# Editing an antibody against a Lachnospiraceae DUF4325 protein

An aspartate in a loop between two helical and strand segments of the target lay where the antibody's heavy and light chains met, surrounded by positive side chains from both. The target was a DUF4325 domain-containing protein from Lachnospiraceae, and the binder was an antibody Fv.

Target sequence: MVNIEIRIDVPDNVSIVAGPGPGRDAYKRNKHVIDIDCMNIISFPAHVNRIIGSFFTGFFEELRKNMTPGEIKEHFAFEESMQCYESAMQAFNKYIADNE

Starting design: VH: QVQLQHSGGGLEQPGGSLRISCAASGFTYKYYRTSWVRQAPGKGLQWVSTISEESGNPHYADSVRGRFTVSRDTSKNMVYLQMNSLRVEDTALYYCVKIHPGSQFWGQGTLVTVSS VL: DIQMTQSPATLSVSPGETVTLSCRASQSVGYHLAWYRHKAGQAPMILVSGANNLASGAPARFSGSGYGTEFTLTITSLQSEDFAVYYCLQKDNYTRTFGQGTKVEVK

All structures and all gains or losses in binding were computed predictions, and none was checked by experiment. Binder residues are marked HC (heavy chain) or LC (light chain) and numbered sequentially along each chain; unmarked residues, such as that aspartate, Asp37, belong to the target. Each mutant was compared with the parent, the best design at that point.

## HC Glu54Asp

HC Glu54, in CDR-H2, rested against target Thr68 and Glu71. The mutant was predicted to bind better and became the parent. The shorter aspartate kept both contacts and added a hydrogen bond to Thr68, which probably explained the gain, although its negative charge lay close to Glu71.

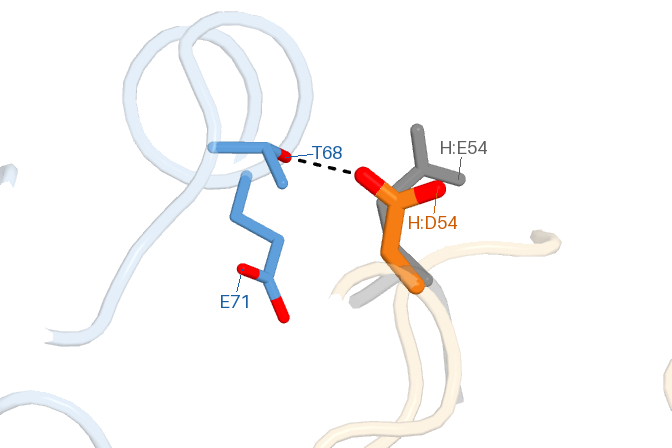
HC Glu54Asp beside Thr68 and Glu71, with the old side chain gray, the new one orange and target residues blue. Each close-up shows one of several predicted models, with close polar atoms joined by dashes; the discussion ignores those that don't recur across predictions.

## HC Arg33Val + LC His32Tyr

HC Arg33, in CDR-H1, formed a salt bridge with Asp37, touched Ile36 and hydrogen-bonded to its backbone. LC His32, in CDR-L1, lay against target His32 and bonded to the backbone of Lys31 and Ile34. The pair ranked far worse, and no reliable model of the complex emerged. Valine cannot make arginine's polar contacts, and tyrosine may have been too long to replace histidine, but neither edit was tested alone.

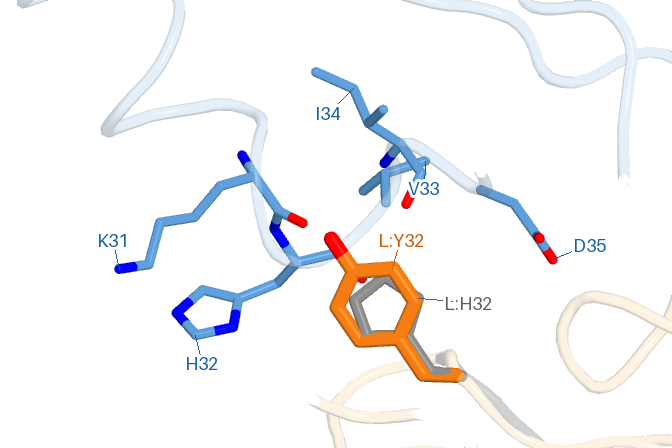
LC His32Tyr overlaid on the parent's pose, with target Lys31 through Asp35.

## HC Asn57Ile + HC His100Tyr

HC Asn57, in CDR-H2, only grazed Lys65 and Asn66, while HC His100, in CDR-H3, hydrogen-bonded to Glu74. The predicted effect was positive, and both edits were carried forward. HC Ile57 packed against Asn66, whereas HC Tyr100 merely brushed Asp37 in this model. The added packing may have helped, though the credit could not be divided.

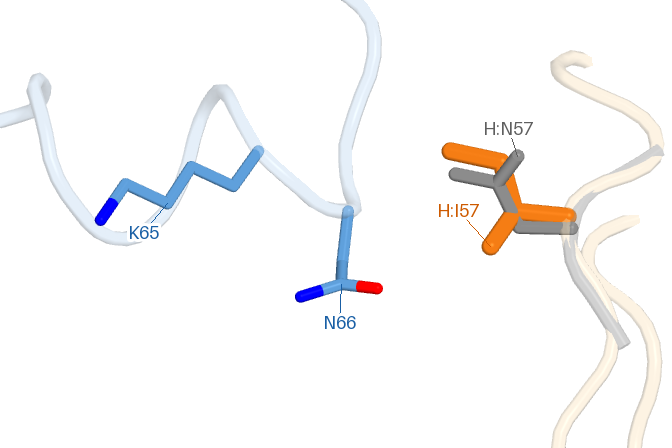
HC Asn57Ile with target Lys65 and Asn66.

## LC Tyr31His

LC Tyr31, in CDR-L1, packed against target His32 and Val33 and shared a backbone hydrogen bond with the former. This mutant scored below the parent. Histidine preserved the backbone bond but lost the packing, suggesting that the larger ring was useful for covering this helix.

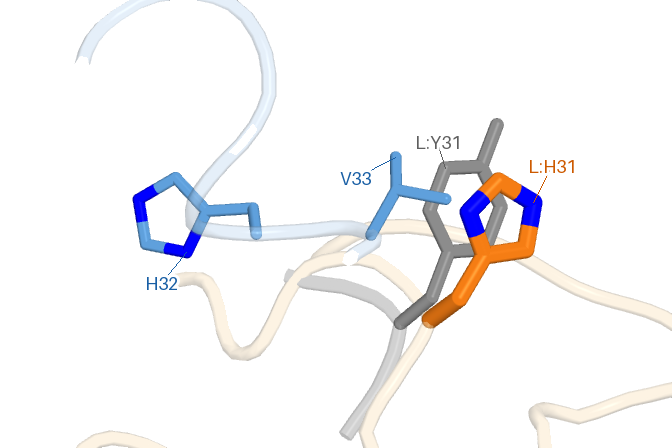
LC Tyr31His with target His32 and Val33.

## LC Tyr94Phe

LC Tyr94, in CDR-L3, leaned on Ile36 and Asn66. Removing its hydroxyl left predicted binding about the same, so tyrosine stayed. Phenylalanine kept those contacts and also reached Leu63 and Met67. The hydroxyl thus appeared dispensable in this largely hydrophobic patch.

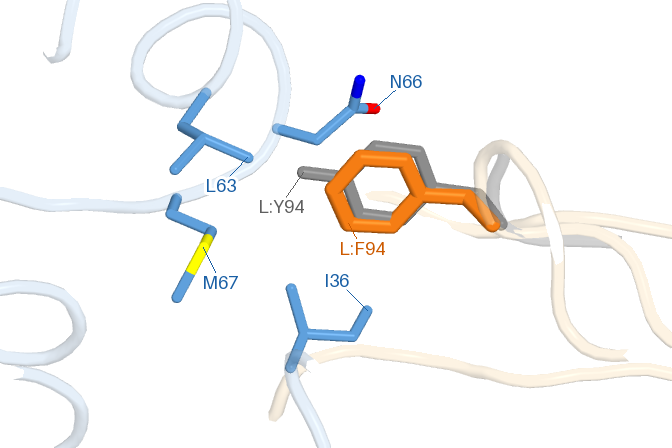
LC Tyr94Phe among target Ile36, Leu63, Asn66 and Met67.

## LC Ser49Gly

LC Ser49, a framework residue, had only slight contact with Asp35 and Cys38 in the parent. The mutant ranked level with the parent and was not kept. Glycine grazed Val2. Elsewhere, new backbone bonds to Met1 and Val2 may have offset losses that included the hydrogen bond from HC His59 to Asn66.

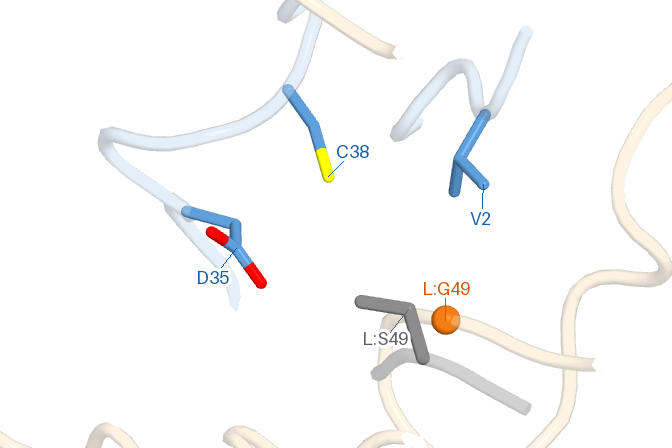
LC Ser49Gly with target Val2, Asp35 and Cys38.

## HC Ser52Asp

HC Ser52, in CDR-H2, hydrogen-bonded to Glu71. The predicted effect was strongly negative, and the complex could not be modelled with confidence. A carboxylate in place of the hydroxyl would face Glu71, with HC Asp54 already nearby, so repulsion was the likely cause.

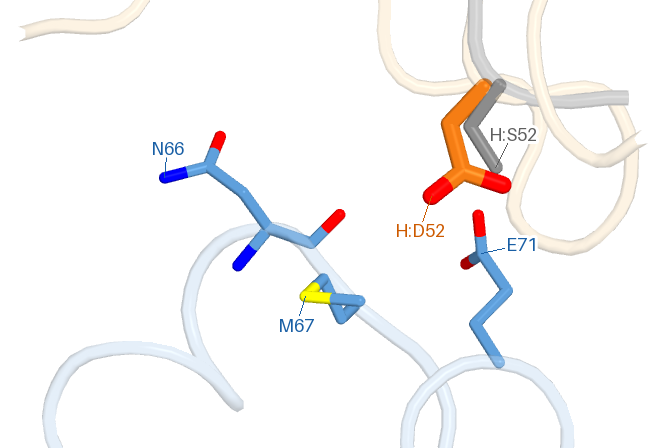
HC Ser52Asp overlaid on the parent's pose, with target Asn66, Met67 and Glu71.

## HC Ile57Gln + HC Ile99Arg

HC Ile57 packed against Asn66, and HC Ile99, in CDR-H3, against Asp37. Together the edits scored far below the parent and gave no dependable binding pose. Arginine might have crowded the positive groups already around Asp37, but the glutamine could also have contributed.

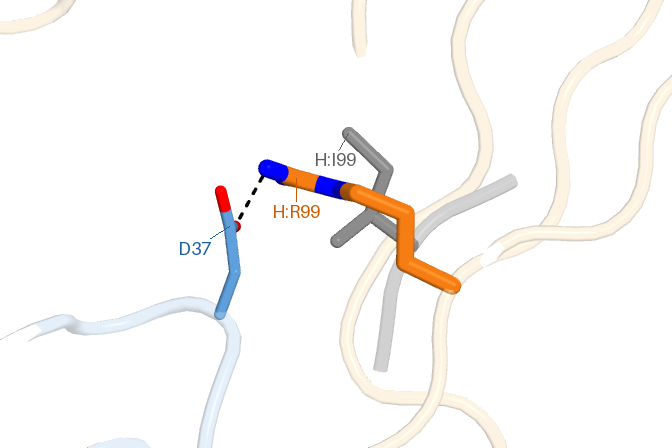
HC Ile99Arg with target Asp37.

## HC Arg33Leu + LC Ser49Gly

HC Arg33 engaged Ile36 and Asp37, while LC Ser49 skimmed Asp35 and Cys38. Predicted binding hardly changed, and the parent was retained. Leucine made only faint contact with Ile36 and Asp37, glycine grazed Val2, and LC Lys91 gained packing on Asp37. Since the glycine edit had been neutral alone, the salt bridge from HC Arg33 appeared expendable. Its loss was therefore unlikely to explain the earlier valine-containing mutant by itself.

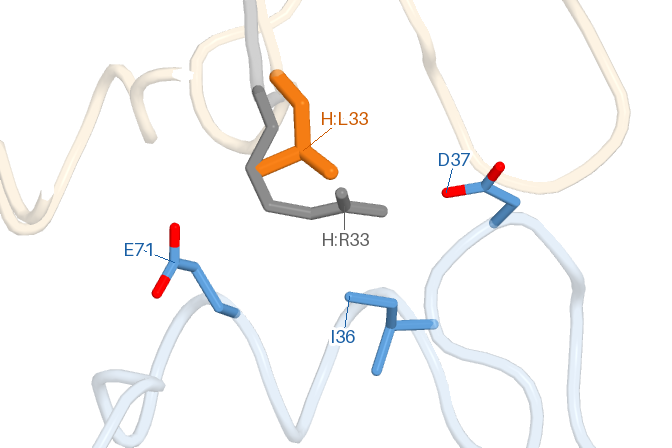
HC Arg33Leu with target Ile36, Asp37 and Glu71.

## HC Ser55Arg

HC Ser55, in CDR-H2, lightly touched Asn66, Thr68 and Glu71. The arginine mutant was predicted to bind worse. It packed on Thr68 and bonded to the backbone of Arg64 and Lys65, but brought its charge close to that of Arg64. HC Ser52 and HC His59 also lost their hydrogen bonds. Repulsion and disturbance of the loop probably outweighed the new contacts.

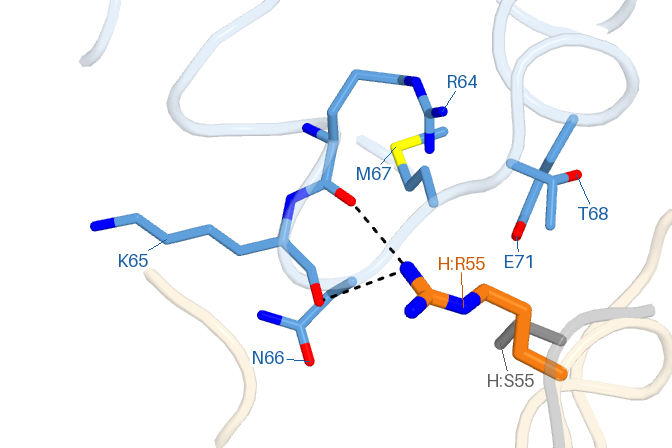
HC Ser55Arg with target Arg64 through Thr68, and Glu71.

## HC Ser55Ala

The same serine, at the fringe of Asn66, Thr68 and Glu71, was next changed to alanine. The predicted effect was neutral, so serine remained. Alanine made the same light contacts, consistent with a position suited to small residues. The bond from HC Ser52 to Glu71 disappeared at no evident cost, suggesting that aspartate there had done more than remove a hydrogen bond.

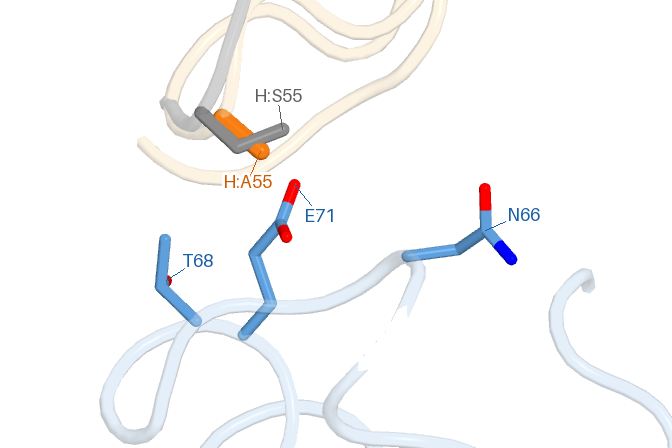
HC Ser55Ala with target Asn66, Thr68 and Glu71.

## HC Pro101Phe

HC Pro101, in CDR-H3, nestled against Cys38, Met39 and His75. The mutant ranked worse. Phenylalanine kept these contacts, reached Met1 and Glu74, and made a backbone bond with Asp37, while HC Asp54 lost its packing on Thr68. The contacts did not readily explain the result; proline's rigidity may have helped shape the loop.

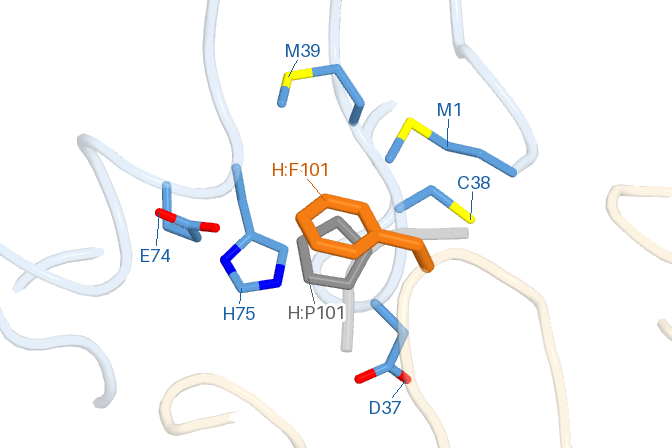
HC Pro101Phe with target Met1, Asp37, Cys38, Met39, Glu74 and His75.

## LC Ser56Val + LC Tyr94Ser

LC Ser56, in CDR-L2, brushed Met1 and Val2, and LC Tyr94 covered Ile36 and Asn66. This mutant was predicted to bind much worse. Valine just reached Val2, and LC Ser94 had no stable contact with the target. Loss of the ring was the likelier cause, given that phenylalanine had been tolerated, although the edits were not separated.

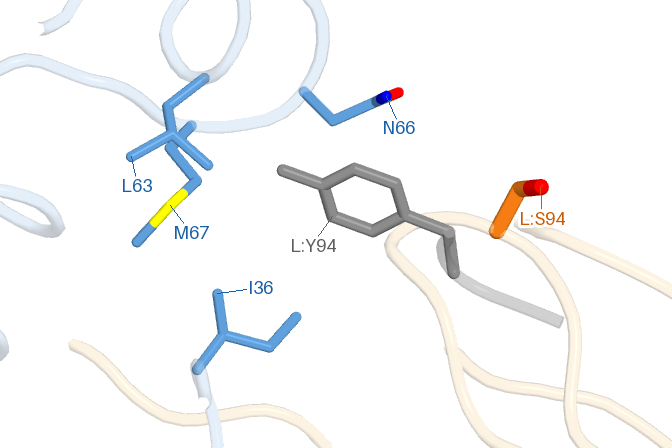
LC Tyr94Ser with target Ile36, Leu63, Asn66 and Met67.

## HC Ile57Asn + LC His32Asn

HC Ile57 rested on Asn66, while LC His32 touched target His32 and bonded to the backbone of Lys31, His32 and Ile34. The combination scored below the parent. HC Asn57 again only grazed Lys65 and Asn66. LC Asn32 kept just the bond to target His32, against which LC Tyr31 no longer packed. Either weakened patch could have accounted for the decline.

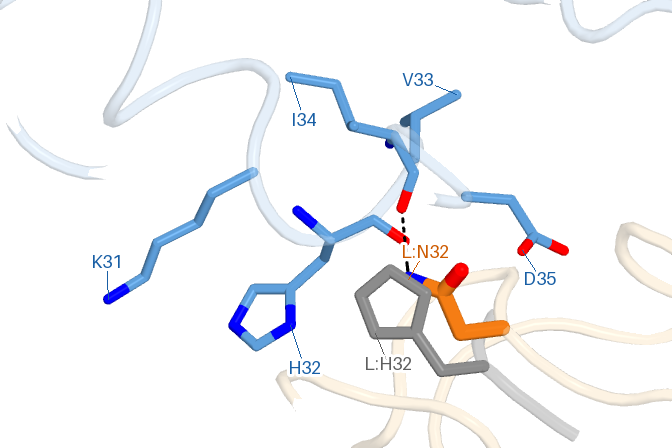
LC His32Asn with target Lys31 through Asp35.

## LC Lys91His

LC Lys91, in CDR-L3, formed salt bridges with Asp35 and Asp37. The histidine mutant ranked better and became the parent. Its ring hydrogen-bonded to Asp35 and packed against Asp37. LC His32 gained packing on Asp35 while losing its bond to target His32, and LC Ser49 settled against Val2. With HC Arg33 and LC Arg96 already pairing with Asp37, a compact polar ring may have fitted better than another positive charge.

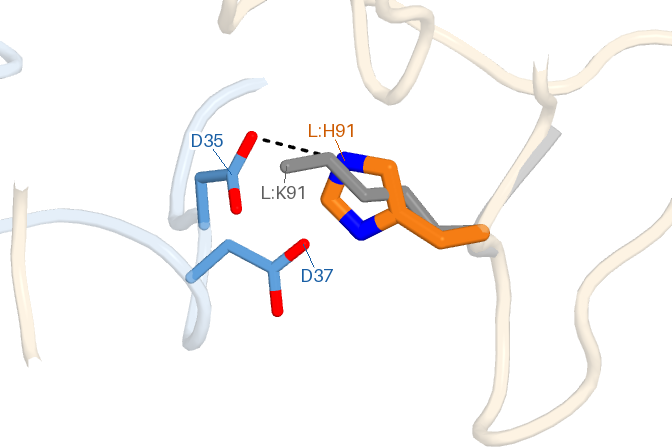
LC Lys91His with target Asp35 and Asp37.

## LC Gly30Arg

LC Gly30, in CDR-L1, made glancing contact with target His32. Arginine had a large negative predicted effect, and the parent stood. The side chain packed on target His32 but approached the positive Lys31, whose backbone lost its bond to LC His32. Repulsion probably contributed, perhaps along with the loss of glycine's conformational freedom.

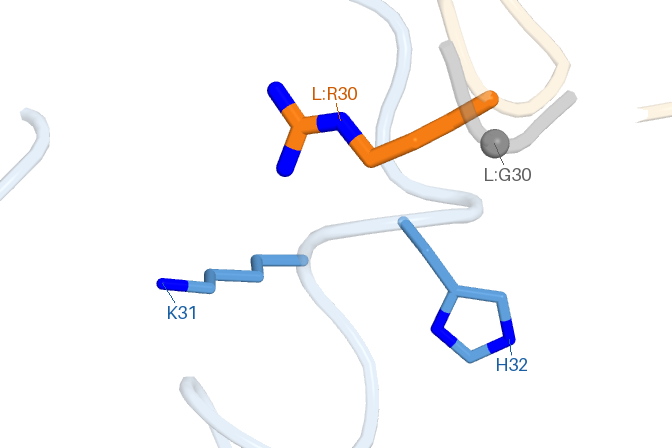
LC Gly30Arg with target Lys31 and His32.

## The resulting design

The best design carried HC Glu54Asp + HC Asn57Ile + HC His100Tyr + LC Lys91His and ranked far better than the start. Its interface was modelled with confidence, and in this model HC Tyr100 hydrogen-bonded to Glu74, as the original histidine had.

Final design: VH: QVQLQHSGGGLEQPGGSLRISCAASGFTYKYYRTSWVRQAPGKGLQWVSTISEDSGIPHYADSVRGRFTVSRDTSKNMVYLQMNSLRVEDTALYYCVKIYPGSQFWGQGTLVTVSS VL: DIQMTQSPATLSVSPGETVTLSCRASQSVGYHLAWYRHKAGQAPMILVSGANNLASGAPARFSGSGYGTEFTLTITSLQSEDFAVYYCLQHDNYTRTFGQGTKVEVK

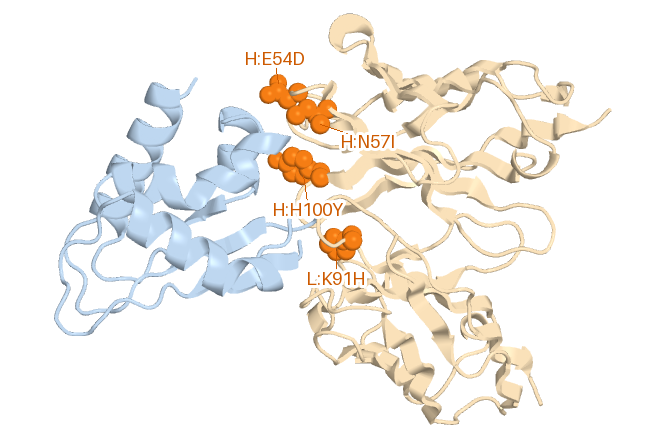
The whole final complex, with the target pale blue, the binder pale orange and side chains that differ from the start as orange spheres.

## What the target wanted

Around Asp35 and Asp37, the predictions favored a mix of charge and fit: LC Arg96, never varied, supplied a salt bridge, histidine surpassed lysine at LC 91, and HC 33 tolerated leucine in place of arginine. On either side they favored rings, with LC Tyr31 over target His32 and Val33, and tyrosine or phenylalanine at LC 94 over Ile36. HC Pro101 suited the patch around Cys38 and His75.

Near Thr68 and Glu71, the predictions favored short side chains: serine at HC 52, aspartate at HC 54, and serine or alanine at HC 55. LC His32 along the target backbone, HC Ile57 against Asn66, and HC Ile99 and HC Tyr100 also belonged to the preferred design, although the evidence came only from paired edits.

The predictions disfavored an acid at HC 52 facing Glu71, arginine at HC 55 or LC 30 near the target's Arg64 or Lys31, and a bulky ring in place of HC Pro101. Added contacts alone were no guarantee of better predicted binding.